Mutations in a nanobody designed against a YdeI/OmpD-associated family protein

Target, a YdeI/OmpD-associated family protein: MSQDSRVREFIVEPQELLDALRVARAQSYWLDSSATYRHSIISWIEKTKRRGAKMKRIESVVEHCVRGEQIPSHRSS

Starting nanobody, numbered sequentially along the chain: QVQLQESGGGLVQAGGSLRLSCAASGSIFGLLRIGWYRQAPGKQRELVAHSFLGLSNDYADSVKGRFTISRDNAKNTVYLQMNSLKPEDTAVYYCNAKRRGPGRTIDEYWGQGTQVTVSS

Co-folded model of the target and the binder:
Amino acid sequence: MSQDSRVREFIVEPQELLDALRVARAQSYWLDSSATYRHSIISWIEKTKRRGAKMKRIESVVEHCVRGEQIPSHRSS
Amino acid sequence: QVQLQESGGGLVQAGGSLRLSCAASGSIFGLLRIGWYRQAPGKQRELVAHSFLGLSNDYADSVKGRFTISRDNAKNTVYLQMNSLKPEDTAVYYCNAKRRGPGRTIDEYWGQGTQVTVSS
């Protein structure tokens, strides 16, 4: 791994997402999801610039995790 | 089961303030979200404000800057502070909550509603 570059496949989960998953007790579904899915969701959350919109996306992700469902692909829309 | 009891509604002059309360029969810690909807005669029920896991609050554009949602976990109560009230805020206000249910379900609960009337 280069000292000066990021590994392309490392995406750090936003702390707000991790906190919400923990409080909602939905971490296991999230952690069992594929890396590809998790990376796509994190990218979707990080696309928005405003905190309020970011938190709405996190809310949607967490509610889907509680139901054991994936959010429909937003990369193809 | 969670039971929700609203209070604090009434008649108030335009420009005035009211504070609504929603008392829950069980702990509000761990609710996915809890908040307020309203319905005026002839209109669809609309979101006013909600608290997501106690981590963030969201508001309808029409009430931003005038209404504040807050929660008191020790009293299992959520409040809606309504300032600078307008006649268009006249509605029945409902408390609403979502809770993780057994298995992979989400249970939703509604209170009975409390009338808010704002006279000009």
């Amino acid at each position: 791994m280069s000292q000066d570059s990021r590994v392309r496949e490392f995406i750090v989960e936003p702390q707000e997402l991790l906190d919400a998953l923990r409080v909602a007790r939905a971490q296991s579904y999230w952690l069992d999801s594929s890396a590809t899915y998790r990376h796509s969701i994190i990218s979707w959350i990080e696309k928005t610039k405003r905190r309020g919109a970011k938190m709405k996306r996190i809310e949607s992700v967490v509610e889907h995790c509680v139901r054991g469902e994936q959010i429909p692909s937003h990369r193809s829309s | 089961q969670v039971q929700l009891q609203e209070s604090g509604g009434g008649l108030v002059q335009a420009g005035g303030s009211l504070r609504l309360s929603c008392a829950a029969s069980g702990s509000i810690f761990g609710l996915l979200r809890i908040g307020w909807y309203r319905q005026a005669p002839g209109k669809q029920r609309e979101l006013v404000a909600h608290s997501f896991l106690g981590l963030s609050n969201d508001y309808a554009d029409s009430v931003k800057g005038r209404f504040t949602i807050s929660r008191d976990n020790a009293k299992n109560t959520v409040y809606l502070q309504m300032n600078s009230l307008k006649p268009e805020d006249t509605a029945v206000y409902y408390c609403n909550a979502k809770r993780r249910g057994p298995g992979r379900t989400i249970d939703e609960y509604w209170g009975q509603g409390t009338q808010v009337t704002v006279s000009s």

All structures and outcomes below are computational predictions and have not been tested experimentally.

1. Were the binder to take on L32Y/F52H, the predicted result would be a large loss of binding. In the starting design, the first incumbent, L32 (CDR1) lay against target A24 and V66, and F52 (CDR2) against target A20, E59 and V62. The variant could not be placed reliably, perhaps because this mostly nonpolar surface accommodated the more polar rings poorly.

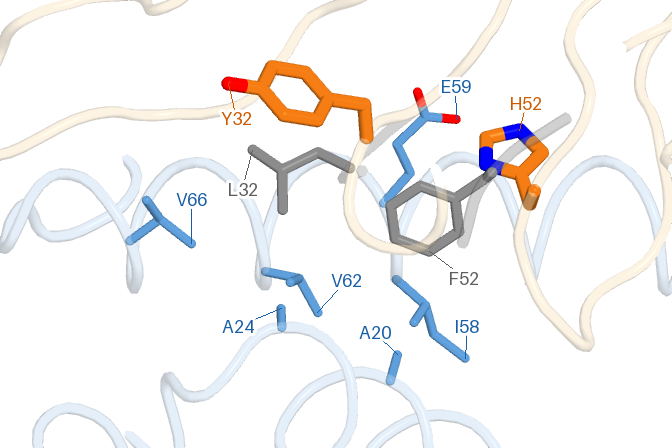
L32Y/F52H laid onto the earlier pose near target A20, A24, E59, V62 and V66, with old side chains gray, new ones orange and target residues blue. Each close-up shows one of several predicted models, with close polar atoms joined by dashes; a bond that most other predictions lack is treated as absent in the text.

2. With L32H/D58I in place, the target was predicted to be engaged less well than by the incumbent. H32 retained leucine's contacts with target A24 and V66, though with a more polar side chain. In CDR2, I58 rested against target M55 and K56 but could not form aspartate's salt bridge to K56. Either change could have been responsible.

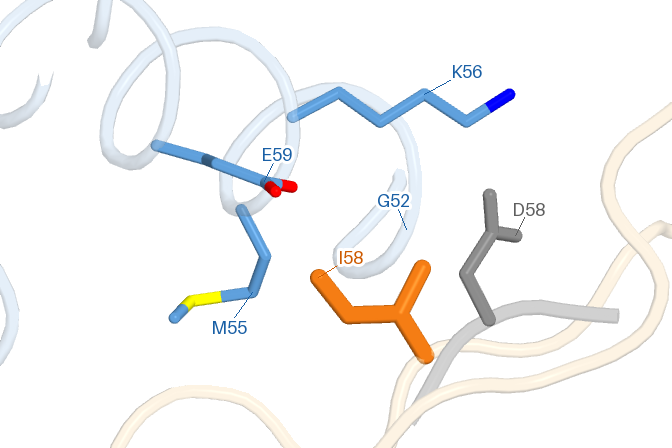
D58I near target G52, M55, K56 and E59.

3. In the event of L32Q/D58F, predicted affinity fell sharply. The mutations put an amide where leucine had met target A24 and V66 and removed the charge that had paired with target K56. No dependable binding geometry emerged, so the new contacts were unknown.

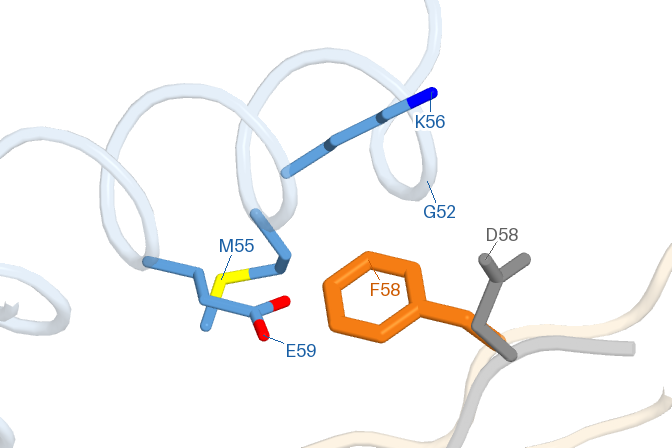
D58F near target G52, M55, K56 and E59.

4. Under S56Y/N57T, the modelled interface became stronger, and this design became the incumbent. In CDR2, Y56 lay on target M55 as serine had, while neighboring binder L55 added target V23 to its contacts with D19 and A20. Position 57 made no lasting contact before or after. An aromatic ring plausibly covered the methionine better, although the mutations were not tested separately.

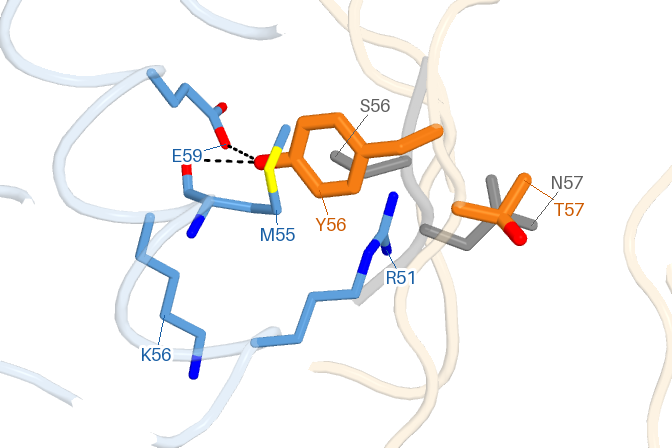
S56Y/N57T near target R51, M55, K56 and E59.

5. The R33S/H50T variant's predicted affinity seemed about the same as that of the incumbent, which was retained. Target E59 lost both its salt bridge from R33 (CDR1) and its hydrogen bond from H50 (CDR2), and neither replacement held a target contact. Meanwhile, binder Y56 gained a hydrogen bond to the backbone of target E16, and binder K64 no longer sat near the like-charged target R50. The bonds to E59 may have contributed little, or these changes may have compensated.

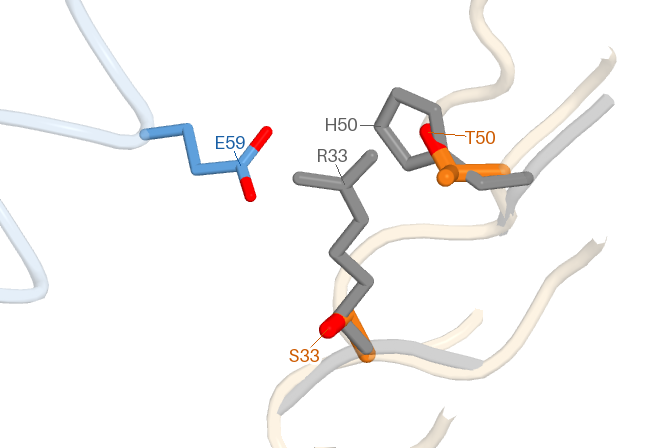
R33S/H50T near target E59.

6. Had the binder taken on L55W/Y56H, a large loss of binding would have been expected. Binder L55 had covered target D19, A20 and V23, and binder Y56 had covered target M55. The variant had no reliable placement. Tryptophan may have been too bulky for the leucine's site, or histidine too polar for the methionine.

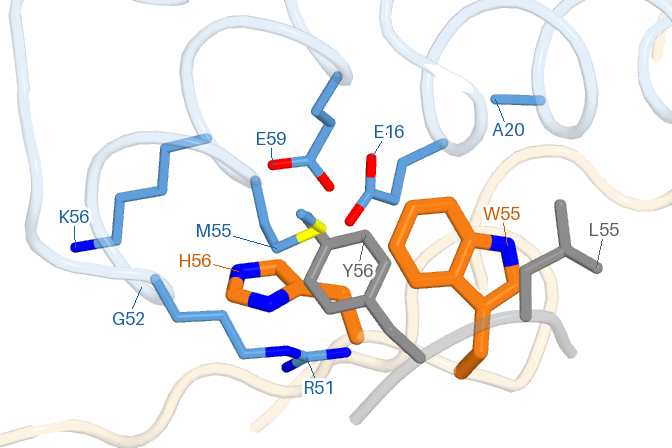
L55W/Y56H near target E16, A20, R51, M55 and E59.

7. With D58F/I106W in place, modelled engagement of the target was far poorer than the incumbent's. Binder D58 by now only grazed target K56, whereas F58 reached target M55, K56 and E59. In CDR3, I106 had spanned target E63, V66 and R67, but W106 met only R67. The reduced coverage there may have outweighed both the contacts of F58 and a new salt bridge from binder R33 to target E63.

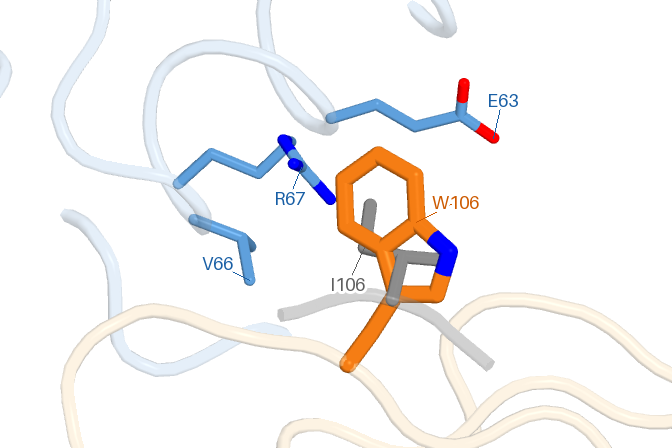
I106W near target E63, V66 and R67.

8. Given R100E/I106P, computed affinity dropped steeply. In CDR3, R100 had hydrogen-bonded to the backbone of target A24 and rested on V66. Glutamate, unable to donate that bond, only brushed target E63, V66 and R67, and P106 held none of isoleucine's contacts. The binder shifted, and its R104 left target R67. New contacts from binder L32 and R33 to target E63 apparently could not make up for the loosened CDR3.

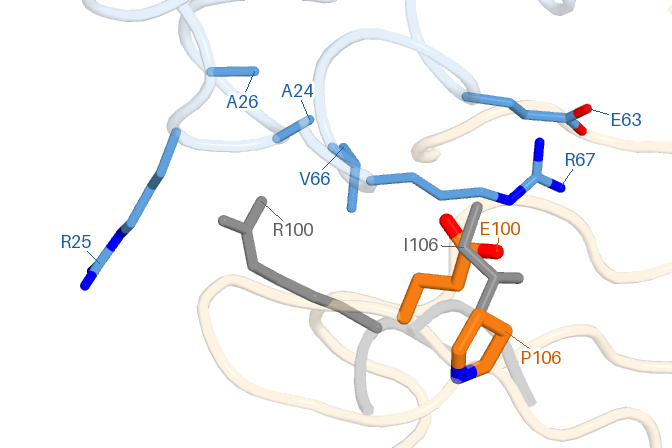
R100E/I106P near target A24, R25, E63, V66 and R67.

9. Under L55G/Y56F, the predicted interface became much weaker. Glycine, lacking a side chain, gave up target D19, A20 and V23, while F56 lay against target E16, R51 and M55. As the binder moved, its F52 left target V62 and gained M55, its L53 left target A24, and its H50 lost the bond to target E59. The leucine may have been anchoring the whole CDR2 loop.

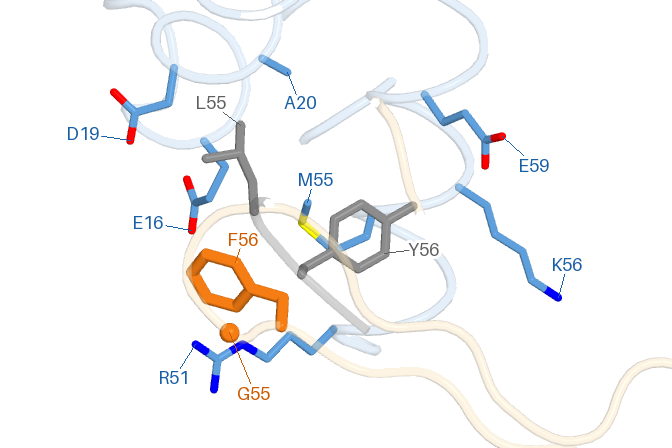
L55G/Y56F near target E16, D19, A20, R51 and M55.

10. The D58S/K98N variant appeared to have far lower predicted affinity than the incumbent. S58 lost only a marginal contact with target K56, but neutral N98 (CDR3) lost lysine's salt bridge to target E63. Binder I106 also left E63, and binder R100 lost its bond to the backbone of target A24. This suggested that K98 helped seat CDR3, although its effect was not isolated.

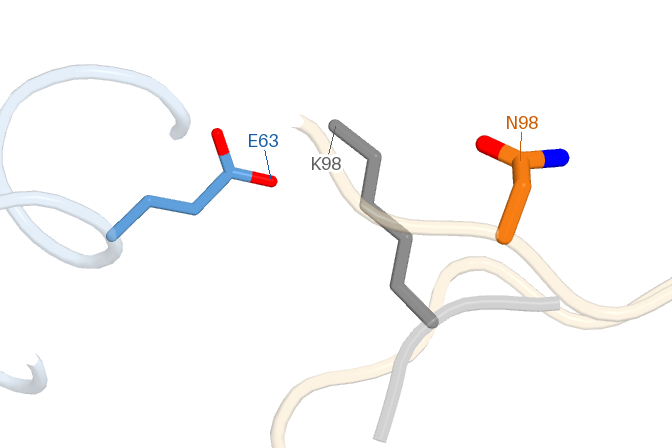
K98N near target E63.

11. Were the binder to acquire F29S/G103R, the predicted result would be improved binding, and this design became the incumbent. Neither position 29 (CDR1) nor position 103 (CDR3) touched the target consistently, before or after. Binder K64 was no longer close to target R50, but that had also happened in designs 5 and 10 without a net gain. The contacts did not explain the improvement.

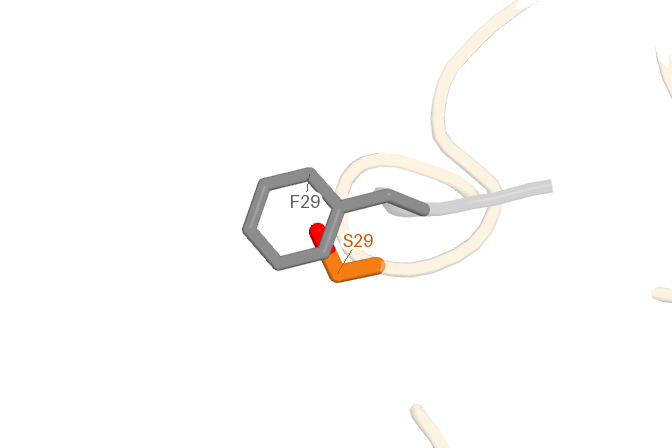
F29S, with no target residue near enough to be drawn.

12. With L55G/Y56F placed on this incumbent, the target was predicted to be engaged far less well. As in design 9, G55 abandoned target D19, A20 and V23, F56 spread over target E16, R51 and M55, and the binder shifted. Binder K98 gained a salt bridge to target E59, but binder H50 and F52 lost their contacts with it, and binder L32 left target V66. The repeat supported an anchoring role for L55, though Y56F again accompanied its removal.

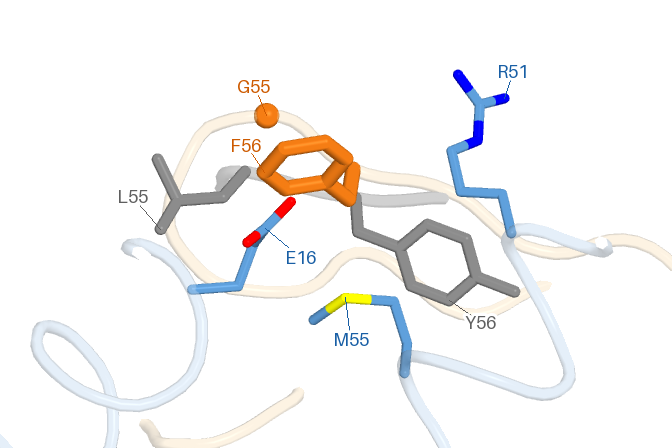
L55G/Y56F near target E16, R51 and M55, with the earlier binder laid onto the new pose.

13. In the event of F52H/L53K, expected affinity decreased greatly. Binder F52 had lain on target E59 and V62, and binder L53 (CDR2) on target A20, V23 and A24. No trustworthy complex was obtained. Burying a charged lysine on those small nonpolar residues would probably be costly, and F52H had also been present in design 1.

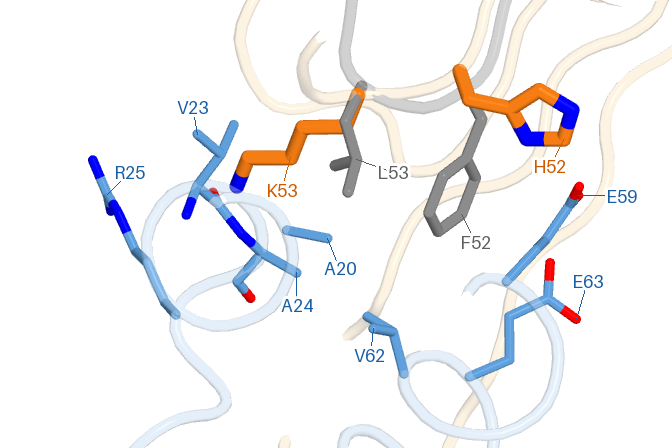
F52H/L53K laid onto the earlier pose near target A20, V23, A24, E59 and V62.

14. Under F52I/Y56D, the computed interface weakened greatly. The smaller I52 kept target E59 but no longer reached V62. D56 stayed on target M55 and formed a salt bridge with target R51, while binder L32 lost target V66 and binder H50 lost its bond to target E59. The new charge pair seemed a poor exchange for two aromatic rings.

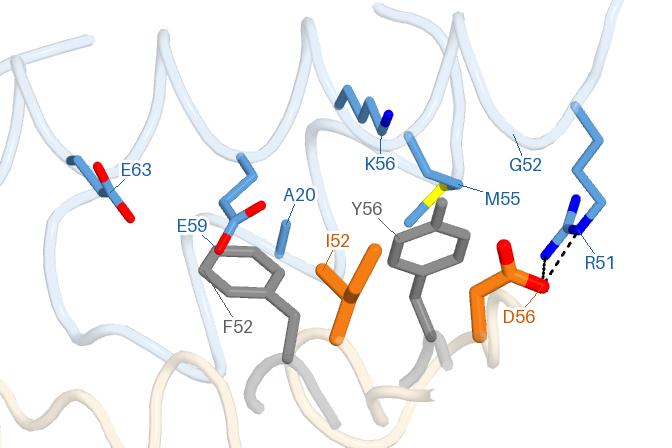
F52I/Y56D near target A20, R51, M55, E59 and E63.

15. The L32I/I106P variant's modelled affinity appeared far below the incumbent's. I32 kept target V66 and exchanged A24 for E63, while binder R100 settled against A24. P106 again lost target E63, V66 and R67, and binder R104 again left R67. The salt bridge from binder R33 to target E59 also disappeared. The parallel with design 8 pointed to the proline, which may have distorted CDR3.

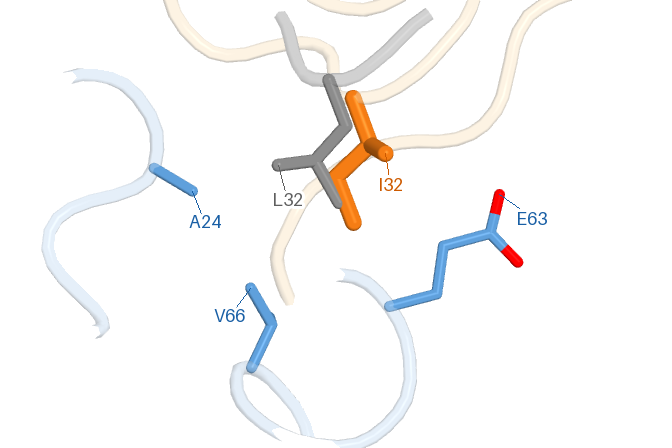
L32I near target A24, E63 and V66.

16. Had the binder taken on R33K/I106S, weaker binding would have been predicted. K33 formed salt bridges with both target E59 and E63, where arginine had paired only with E59. The small, polar S106 scarcely reached target R67 and lost E63 and V66. Added charge pairing apparently did not replace isoleucine's nonpolar packing.

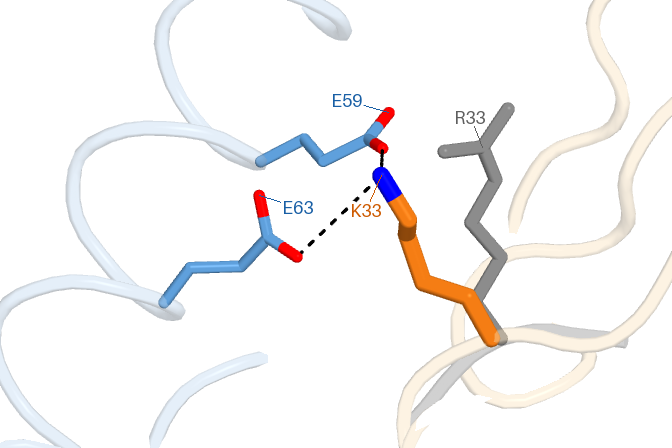
R33K near target E59 and E63.

17. With L32M/R99L in place, the target was predicted to be engaged better than by the incumbent, and both mutations were kept. M32 retained target V66 and exchanged A24 for E63, while position 99 (CDR3) had no persistent contact in either form. Flexible, nonpolar methionine may have fitted this surface well. However, I32 had touched the same residues in design 15, and an indirect effect of R99L could not be excluded.

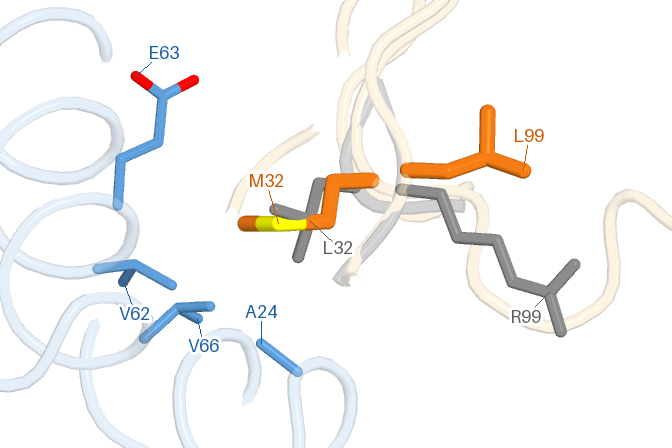
L32M/R99L near target A24, V62, E63 and V66.

Design 17 was the best overall, carrying F29S/L32M/S56Y/N57T/R99L/G103R. It had a confidently modelled interface and far better predicted binding than the starting design.

Final sequence: QVQLQESGGGLVQAGGSLRLSCAASGSISGLMRIGWYRQAPGKQRELVAHSFLGLYTDYADSVKGRFTISRDNAKNTVYLQMNSLKPEDTAVYYCNAKLRGPRRTIDEYWGQGTQVTVSS

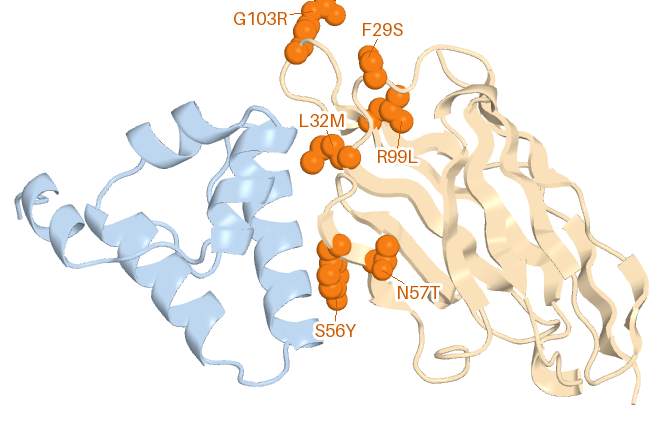
The final complex, with the target pale blue, the binder pale orange and side chains that differ from the start as orange spheres.

The predictions favored nonpolar coverage of the target's helices, although mutations always came in pairs and individual preferences were therefore inferred. In CDR2, they favored leucines at 53 and 55 over target D19, A20, V23 and A24, phenylalanine at 52 against target E59 and V62, and tyrosine at 56 on target M55. Target E63, V66 and R67 were best served by binder M32 and I106, supported by K98 pairing with E63, R100 lying on A24 and V66, and R104 on R67. Binder R33 and H50 bonded to target E59 but could be replaced together with little predicted change.

The predictions disfavored designs with polar side chains at binder positions 32, 52 or 53, glycine or tryptophan at 55, histidine or aspartate at 56, or proline, serine or tryptophan at 106. Designs that replaced binder D58, K98 or R100 also fared worse, and new salt bridges did not rescue predicted binding where nonpolar packing had been lost.